Designing an antibody against a PadR family regulator

A glutamate projects from a helix rich in alanines, offering a charge amid small, nonpolar side chains. It belongs to our target, a PadR family transcriptional regulator from Actinomycetes, and the binder is an antibody Fv.

Target sequence: MTKQRRSREGLARFGEPGALVLLALSDGPKHGYAITADVKEQTGMQLGPGTLYGSLSKLVDRGLIVALPSEERRRPYEITPAGREALAAHLESWSRVVSTGGRRLGWA

Starting binder: VH: EVQLQQSGAELVRPGASVKLSCTTSGFDITFAIIHWVKQRPEQGLEWIGRLWLEYNYLKYDPKFQGKATITVDTSSNTAYLHLSSLTSEDTAVYYCDGEEPRAIPYYWGPGTSVTVSS VL: DIVMTQSPSSLTVTTGEKVTMTCKSSQSFKSSSSSYSYVTWYQQKPGQSPKLLIYWGSRRASGVPDRFTGSGSGTDFTLSISGVQAEDLAVYYCQNQYGIYHTFGAGTKLELK

The two are predicted to dock like this:
């Protein structure tokens, strides 16, 4: 990790890239392009290639996703049971943030 | 080599509480998911709940809400199951089950027998 | 809550026979294929703690003989034993790992003549 990457992570981590990848994989296996497309479609957020593959590497290293056999040089990934638990934990945390933030902003 | 060691048999009276322990070796409990499972005599397995300390993620099956409390002490690499307000329905063997997501699925402890009798 | 319904509740067979038991979930599990699912199978021999047999629906745990095969998808999951051995006398449990609560099936007891 370069210094440049670390400083950008503080600002770019709103919505946490790893959690967005887990979300994209929660309804079935996907290769990298399909993950990016699903994240953009479902959340409006755009994952750059470096952030995407960095997140995939960390999630594989943590046992939260697995790489499946490649088809035509495309490697699909699938969420593990532990990955589903990590996603659930993150969603619970963000539910509290949204509830608190909505109250403070006066949302209807 | 991964091993789970569980505390010894407990004989307790109704209304008391008991704290069961599960000490892990071969992995760091901070990054593990510790599950607890109940098995009454000649009956099936009932999932009690899990704690994943890394994510501060704790969930109990609704049937065990208020009965069971799962905690972890990272300094001793030990998980605990606290059972309160014991009744005869709590007479069972209690297993801990460790899951280390980065390596290998599920390792079961040998179980701790809890007998609740007057 | 996901309910896991195992059938049959018990089987009596002779050594060498093929045994098939099922586990049906109350919700569909989304997965990549019949060889990967969010179902785990355990073997519990008399007087012992449960032992992991199959994880992710089809992967055998270390030391598990090839005669054990897990498969299934959606709501229907199967554990098969080709050529049952005397040492396979046990109760077999499925467990869901798709939902928040990792519920077990009631078990299938395998007995030998």
């Amino acid at each position: 990790m370069t210094k440049q990457r670390r400083s950008r992570e503080g600002l770019a981590r709103f919505g946490e890239p790893g959690a967005l990848v887990l979300l994209a994989l929660s309804d079935g296996p996907k290769h990298g392009y399909a993950i990016t497309a699903d994240v953009k479609e479902q959340t409006g957020m755009q994952l750059g290639p470096g952030t995407l593959y960095g997140s995939l590497s960390k999630l594989v290293d943590r046992g939260l996703i697995v790489a499946l056999p490649s088809e035509e040089r495309r490697r699909p990934y699938e969420i593990t049971p532990a990955g589903r638990e990590a996603l659930a934990a993150h969603l619970e945390s963000w539910s509290r943030v949204v509830s608190t933030g909505g109250r403070r902003l006066g949302w209807a | 080599e991964v091993q789970l060691q569980q505390s010894g048999a407990e004989l307790v009276r109704p209304g008391a509480s008991v704290k069961l322990s599960c000490t892990t070796s071969g992995f760091d409990i901070t990054f593990a998911i510790i599950h607890w499972v109940k098995q009454r005599p000649e009956q099936g397995l009932e999932w009690i709940g899990r704690l994943w300390l890394e994510y501060n993620y704790l969930k109990y099956d609704p049937k065990f809400q208020g009965k069971a409390t799962i905690t972890v002490d990272t300094s001793s690499n030990t998980a605990y199951l606290h059972l309160s307000s014991l009744t005869s329905e709590d007479t069972a063997v209690y297993y801990c089950d460790g899951e280390e997501p980065r390596a290998i699925p599920y390792y079961w402890g040998p179980g701790t027998s809890v007998t609740v009798s007057s | 809550d996901i309910v896991m319904t195992q059938s049959p509740s018990s089987l009596t067979v002779t050594t060498g026979e093929k045994v098939t038991m099922t586990c049906k979930s109350s919700q569909s599990f989304k997965s990549s294929s019949s060889s990967y699912s969010y179902v785990t199978w355990y073997q519990q021999k008399p007087g012992q703690s449960p032992k992991l047999l199959i994880y992710w629906g089809s992967r055998r745990a270390s030391g598990v003989p090839d005669r054990f095969t897990g498969s299934g998808s959606g709501t229907d999951f199967t554990l098969s034993i080709s050529g049952v051995q005397a040492e396979d006398l046990a109760v077999y449990y499925c467990q869901n790992q798709y939902g928040i609560y990792h519920t077990f099936g009631a078990g299938t007891k395998l007995e030998l003549k």

Every structure and every effect on binding described here comes from computation, with no experiment behind it. H: and L: mark the binder's heavy and light chains, each numbered sequentially, and residues without a prefix are the target's. Our glutamate is E85. Each candidate is made from the baseline, the best design so far, and compared with it.

1. Q: Do H:R50P and L:Y98A strengthen or weaken the complex? A: They are predicted to weaken it. In CDR-H2, proline cannot replace the salt bridge from H:R50 to E85. In CDR-L3, L:Y98 lies against R84 and makes a backbone hydrogen bond with it, whereas alanine hardly reaches it. L:S32 also loses its hydrogen bonding to E78. Any of these losses could matter, and the starting design remains the baseline.

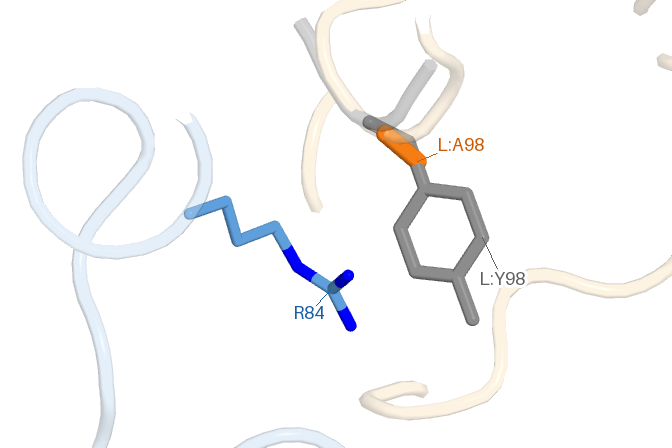
L:Y98A beside R84, with the old side chain gray, the new one orange and target residues blue. Only one of the repeated predictions is pictured each time, with dashes for its possible hydrogen bonds; some don't hold up in repeat predictions, and the text doesn't count them.

2. Q: What's the likely effect of H:W52F with H:L53I, both in CDR-H2? A: Likely a gain in predicted binding. Tryptophan covers L64, A82, E85 and A86, while the smaller phenylalanine rests on E85 and A86. Neither residue at H:53 holds a lasting contact. Elsewhere H:R102 meets D61, while L:K30 leaves D27 and L:S32 leaves E78. These contacts do not readily explain the gain. Both changes enter the baseline.

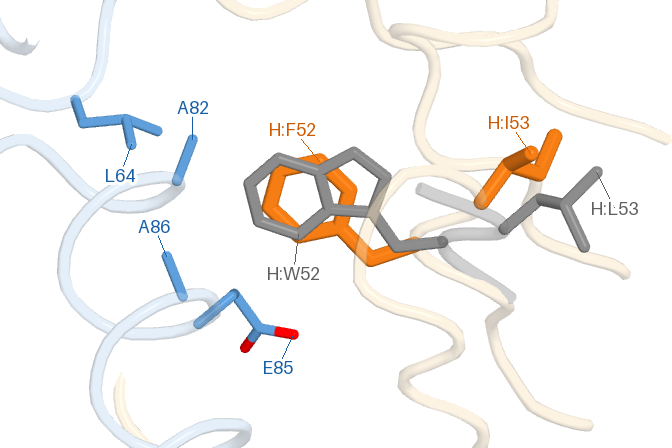
H:W52F and H:L53I, shown with L64, A82, E85 and A86.

3. Q: What is the predicted consequence for binding of H:K59R with L:Y98H? A: Decline. Arginine at H:59 in CDR-H2 preserves lysine's salt bridge to E92, but histidine at L:98 gives up the packing and backbone hydrogen bond with R84. That loss seems the likelier cause, despite a hydrogen bond gained between L:Y38 and the I79 backbone. We keep neither change.

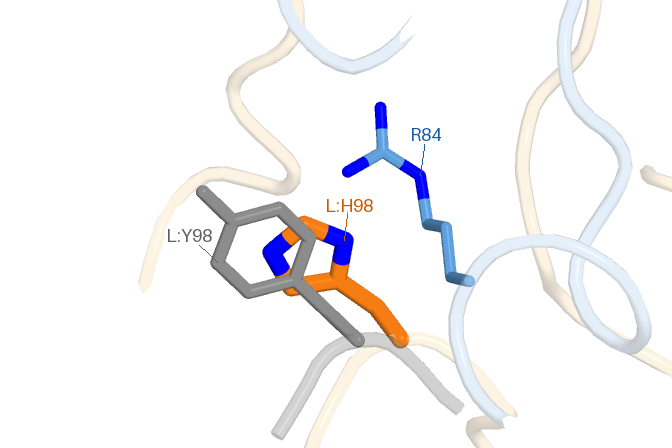
L:Y98H, shown with R84.

4. Q: Do H:I33F and H:F52I improve the fit to the target? A: No, modelled binding worsens. H:I33 in CDR-H1 only grazes A82, and phenylalanine there settles against A82 and E85. Meanwhile, isoleucine at H:52 keeps E85 but loses A86. A branched side chain may cover this helix less well than a flat ring does. The baseline stands.

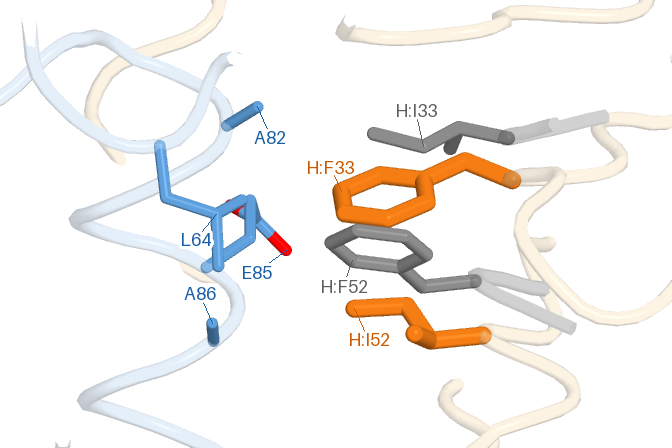
H:F52I and H:I33F, shown with L64, A82, E85 and A86.

5. Q: How would you rate H:Y57V with L:S34E: helps, hurts or neutral? A: Hurts, and badly, in the prediction. In the baseline, H:Y57 of CDR-H2 spans A88, A89 and E92, and L:S34 of CDR-L1 hydrogen-bonds to E78. The candidate cannot be placed reliably, so its contacts are unknown. Valine may be too short, and glutamate may repel E78. Both are dropped.

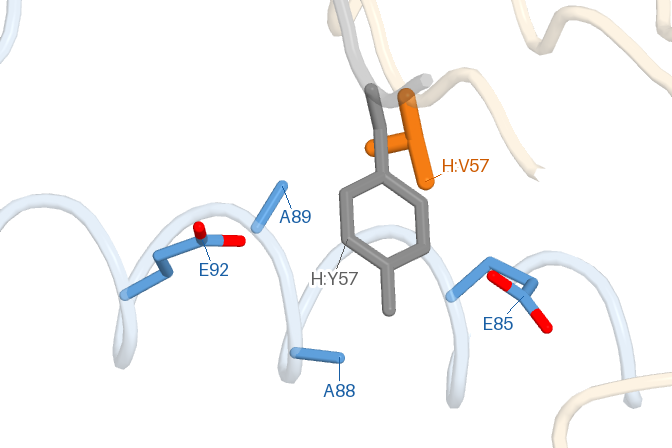
H:Y57V, shown with E85, A88, A89 and E92.

6. Q: Should we expect H:F52I with L:Y36H to leave binding intact or change it? A: Expect a large change for the worse. Isoleucine again loses A86. In CDR-L1, L:Y36 touches V66 and E78; histidine stays against E78 and hydrogen-bonds to it but lets go of V66. H-bonding there, and new packing of L:H102 against E85, apparently cannot make up for the lost aromatic surface. The baseline stays.

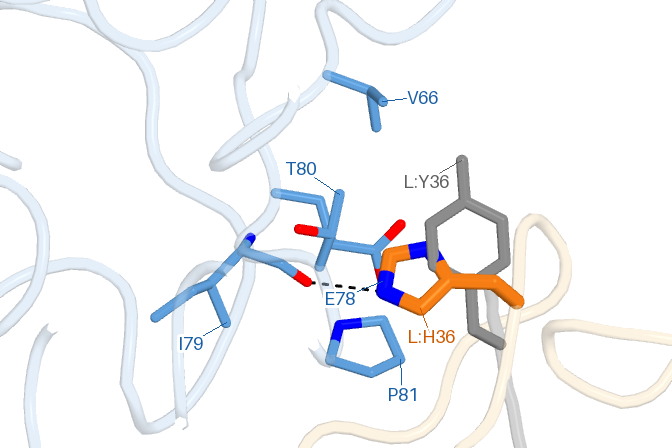
L:Y36H, shown with V66, E78, I79, T80 and P81.

7. Q: Do H:E54R and H:Y55M in CDR-H2 strengthen or weaken the complex? A: They weaken the modelled complex. H:E54 forms a salt bridge with R62, and arginine instead brings positive charge close to it. Methionine touches A86 and A89 but lacks the tyrosine's hydrogen bond to R62. Although H:Y57 gains a hydrogen bond to E92, the poorer match to R62 plausibly outweighs it. Neither change is kept.

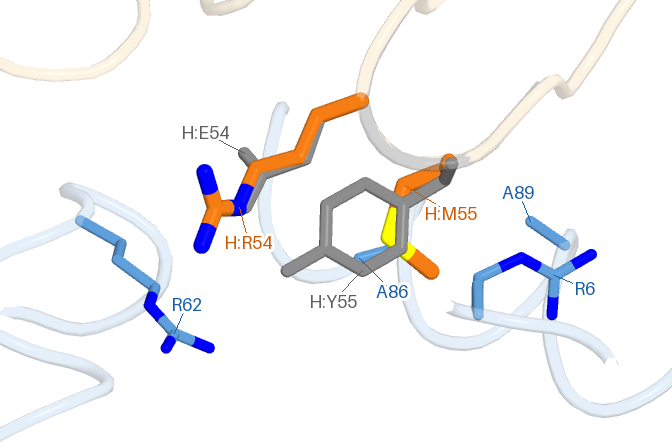
H:Y55M and H:E54R with R6, R62, A86 and A89, the old binder overlaid on the new pose.

8. Q: What's the likely effect of H:Y55D with L:S34Y? A: Likely a large loss in computed binding. The changes replace a tyrosine that contacts R62 and A86 and a serine that hydrogen-bonds to E78. No trustworthy arrangement emerges, so we can only suppose that aspartate suits the nonpolar patch poorly or that tyrosine crowds CDR-L1. We return to the baseline.

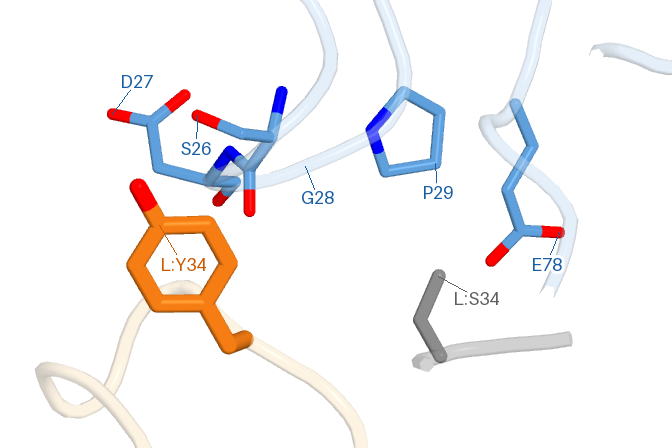
L:S34Y with S26, D27, G28, P29 and E78, the candidate overlaid on the earlier design's pose.

9. Q: Briefly, what is the predicted consequence for binding of H:R50A with H:Y57R? A: Steep decline. Alanine abandons the salt bridge to E85. The new H:R57 bridges both E85 and E92 and still lies against A88 and A89, but the binder shifts, losing the H:K59 bridge to E92 and the L:Y98 backbone bond with R84. This suggests that the placement of a charge matters as well as its presence. Both changes are discarded.

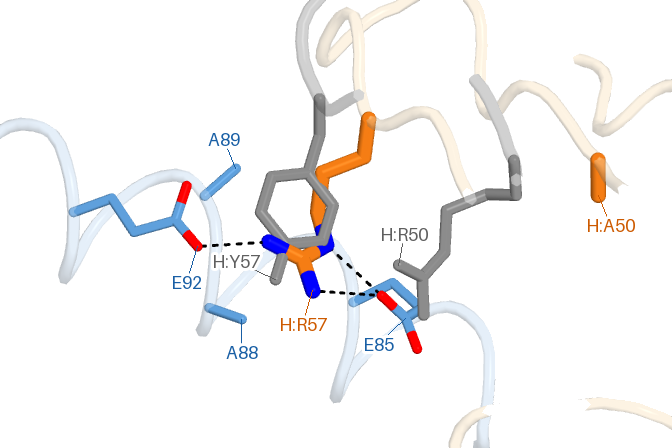
H:Y57R and H:R50A, shown with E85, A88, A89 and E92.

10. Q: Do H:N56D and L:S33G improve the fit to the target? A: Yes, in that predicted binding improves. Neither asparagine nor aspartate at H:56 in CDR-H2 engages the target consistently. In CDR-L1, serine brushes E78, and glycine brushes P29 and E78. Glycine might let the loop settle differently, but the contacts leave the gain unexplained, and we cannot credit either change alone. Both join the baseline.

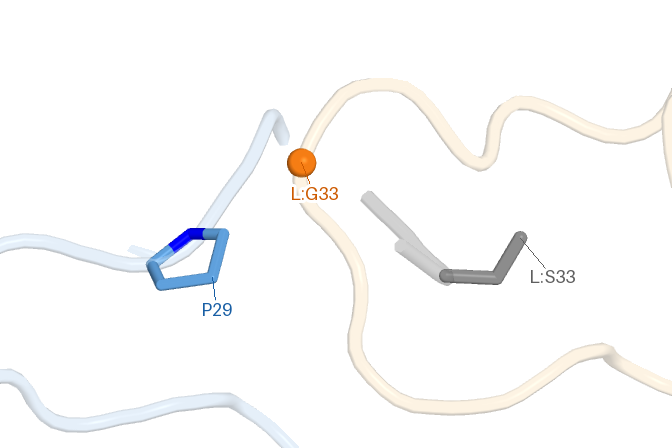
L:S33G with P29, the old binder overlaid on the new pose.

11. Q: How would you rate H:R50S with H:Y55W: helps, hurts or neutral? A: Hurts predicted binding severely. Serine loses the salt bridge to E85, as proline and alanine do. H:Y55 now nestles among L64, A86, A89 and H90; tryptophan keeps the alanines but trades L64 and H90 for R13 and F14. The missing bridge is a recurring suspect, though the bulkier ring may contribute. The baseline holds.

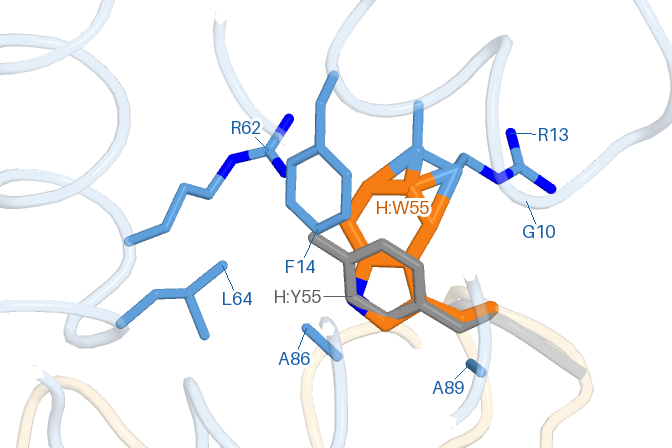
H:Y55W, shown with R13, F14, L64, A86 and A89.

12. Q: Should we expect H:Y55W with H:Y57K to leave binding intact or change it? A: Expect it to become much worse. Together these tyrosines cover L64 and the helix face from A86 to E92. Lysine could in principle pair with E92, but the candidate has no dependable bound structure to inspect. Perhaps this surface needs rings of about tyrosine's size. Neither change goes forward.

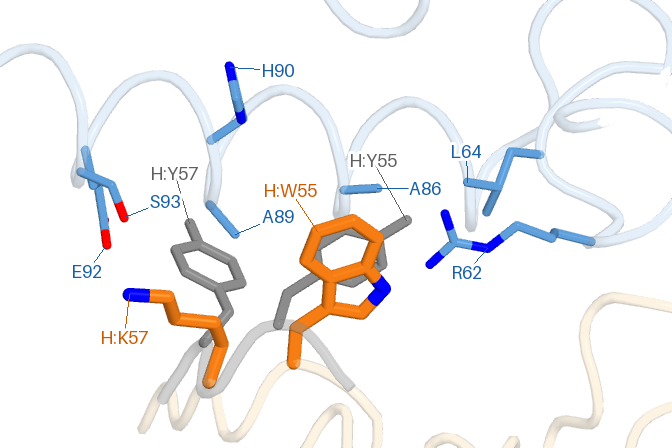
H:Y55W and H:Y57K, shown with L64, A86, A89, H90 and E92.

13. Q: Do H:Y57F and L:Y36E strengthen or weaken the complex? A: They are computed to weaken it greatly. Phenylalanine preserves the contacts with A88, A89 and E92. L:Y36, however, lies along E78, T80 and P81 and hydrogen-bonds to the I79 backbone, and glutamate exchanges all this for a like charge near E78. L:S35 loses its hydrogen bonding to E78 too. The light-chain change looks more responsible, and we keep neither.

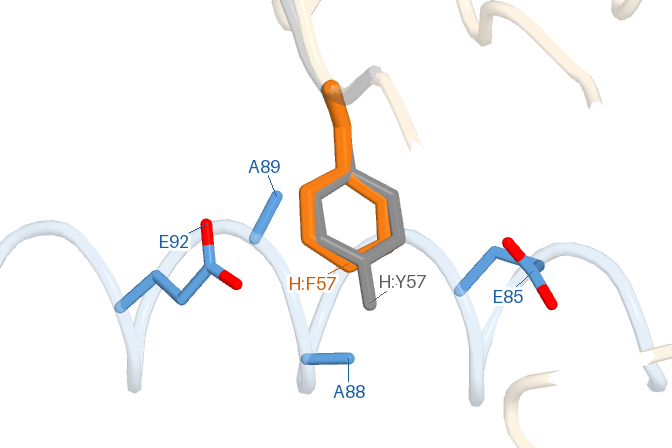
H:Y57F, shown with E85, A88, A89 and E92.

14. Q: What's the likely effect of H:F52W with L:K30D? A: Likely a loss in modelled binding. Tryptophan adds A82 to phenylalanine's present contacts with L64, E85 and A86, and L:W56 picks up V66. Neither lysine nor aspartate at L:30 in CDR-L1 stays in touch with the target. The contacts do not account for the loss, which warns us that more packing need not mean a better design. The baseline is unchanged.

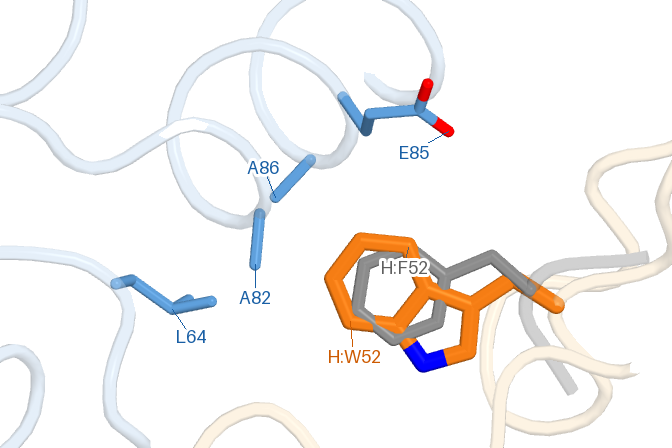
H:F52W, shown with L64, A82, E85 and A86.

15. Q: Briefly, what is the predicted consequence for binding of H:F52L with H:Y57M? A: Sharp decline. Both replacements are hydrophobic, but they remove the rings that cover L64, E85 and A86 on one side and A88, A89 and E92 on the other. The candidate's placement is too uncertain to show new contacts, though we might infer that hydrophobicity alone is insufficient. Both changes are set aside.

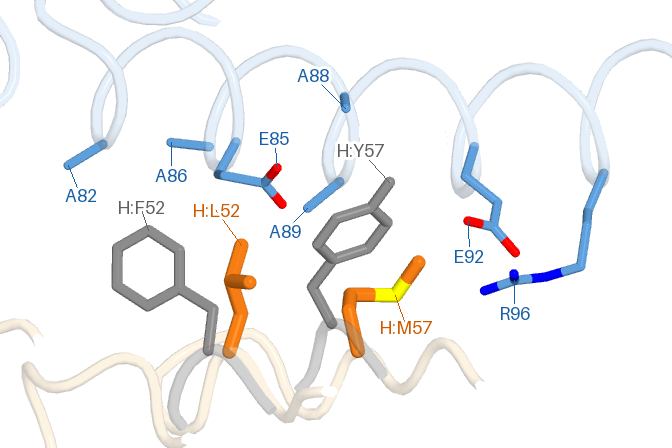
H:Y57M and H:F52L, shown with E85, A86, A88, A89 and E92.

The best design is candidate 10, which carries H:W52F, H:L53I, H:N56D and L:S33G. It is predicted to bind far better than the start, with moderate confidence in its modelled interface.

Final binder: VH: EVQLQQSGAELVRPGASVKLSCTTSGFDITFAIIHWVKQRPEQGLEWIGRLFIEYDYLKYDPKFQGKATITVDTSSNTAYLHLSSLTSEDTAVYYCDGEEPRAIPYYWGPGTSVTVSS VL: DIVMTQSPSSLTVTTGEKVTMTCKSSQSFKSSGSSYSYVTWYQQKPGQSPKLLIYWGSRRASGVPDRFTGSGSGTDFTLSISGVQAEDLAVYYCQNQYGIYHTFGAGTKLELK

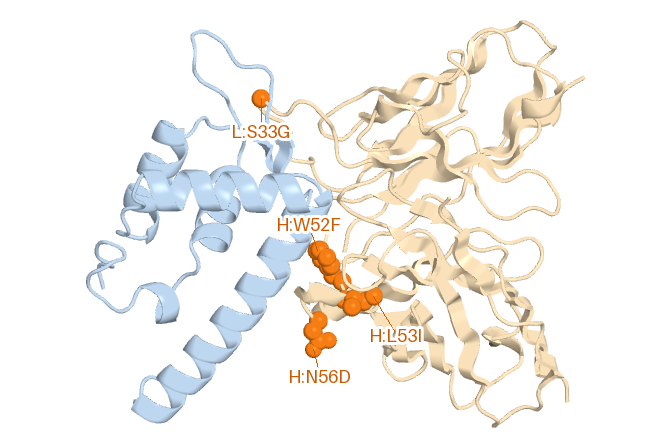
The whole final complex, with the target pale blue, the binder pale orange and side chains that differ from the start as orange spheres.

What does this target want from a binder? The predictions favor well-placed opposite charges: H:R50 against E85, H:K59 against E92 and H:E54 against R62. Along the alanine-rich helix they favor aromatic rings, with phenylalanine at H:52 and tyrosines at H:55 and H:57. On the light chain they favor L:Y98 against R84, L:Y36 along E78 to P81, and small residues near E78, where L:S34 and L:S35 supply hydrogen bonds.

They disfavor removing the arginine at H:50, putting acids beside E78 or a base beside R62, and exchanging those rings for nonaromatic side chains or bulkier tryptophan. Because the changes come in pairs, each preference at a single position remains an inference.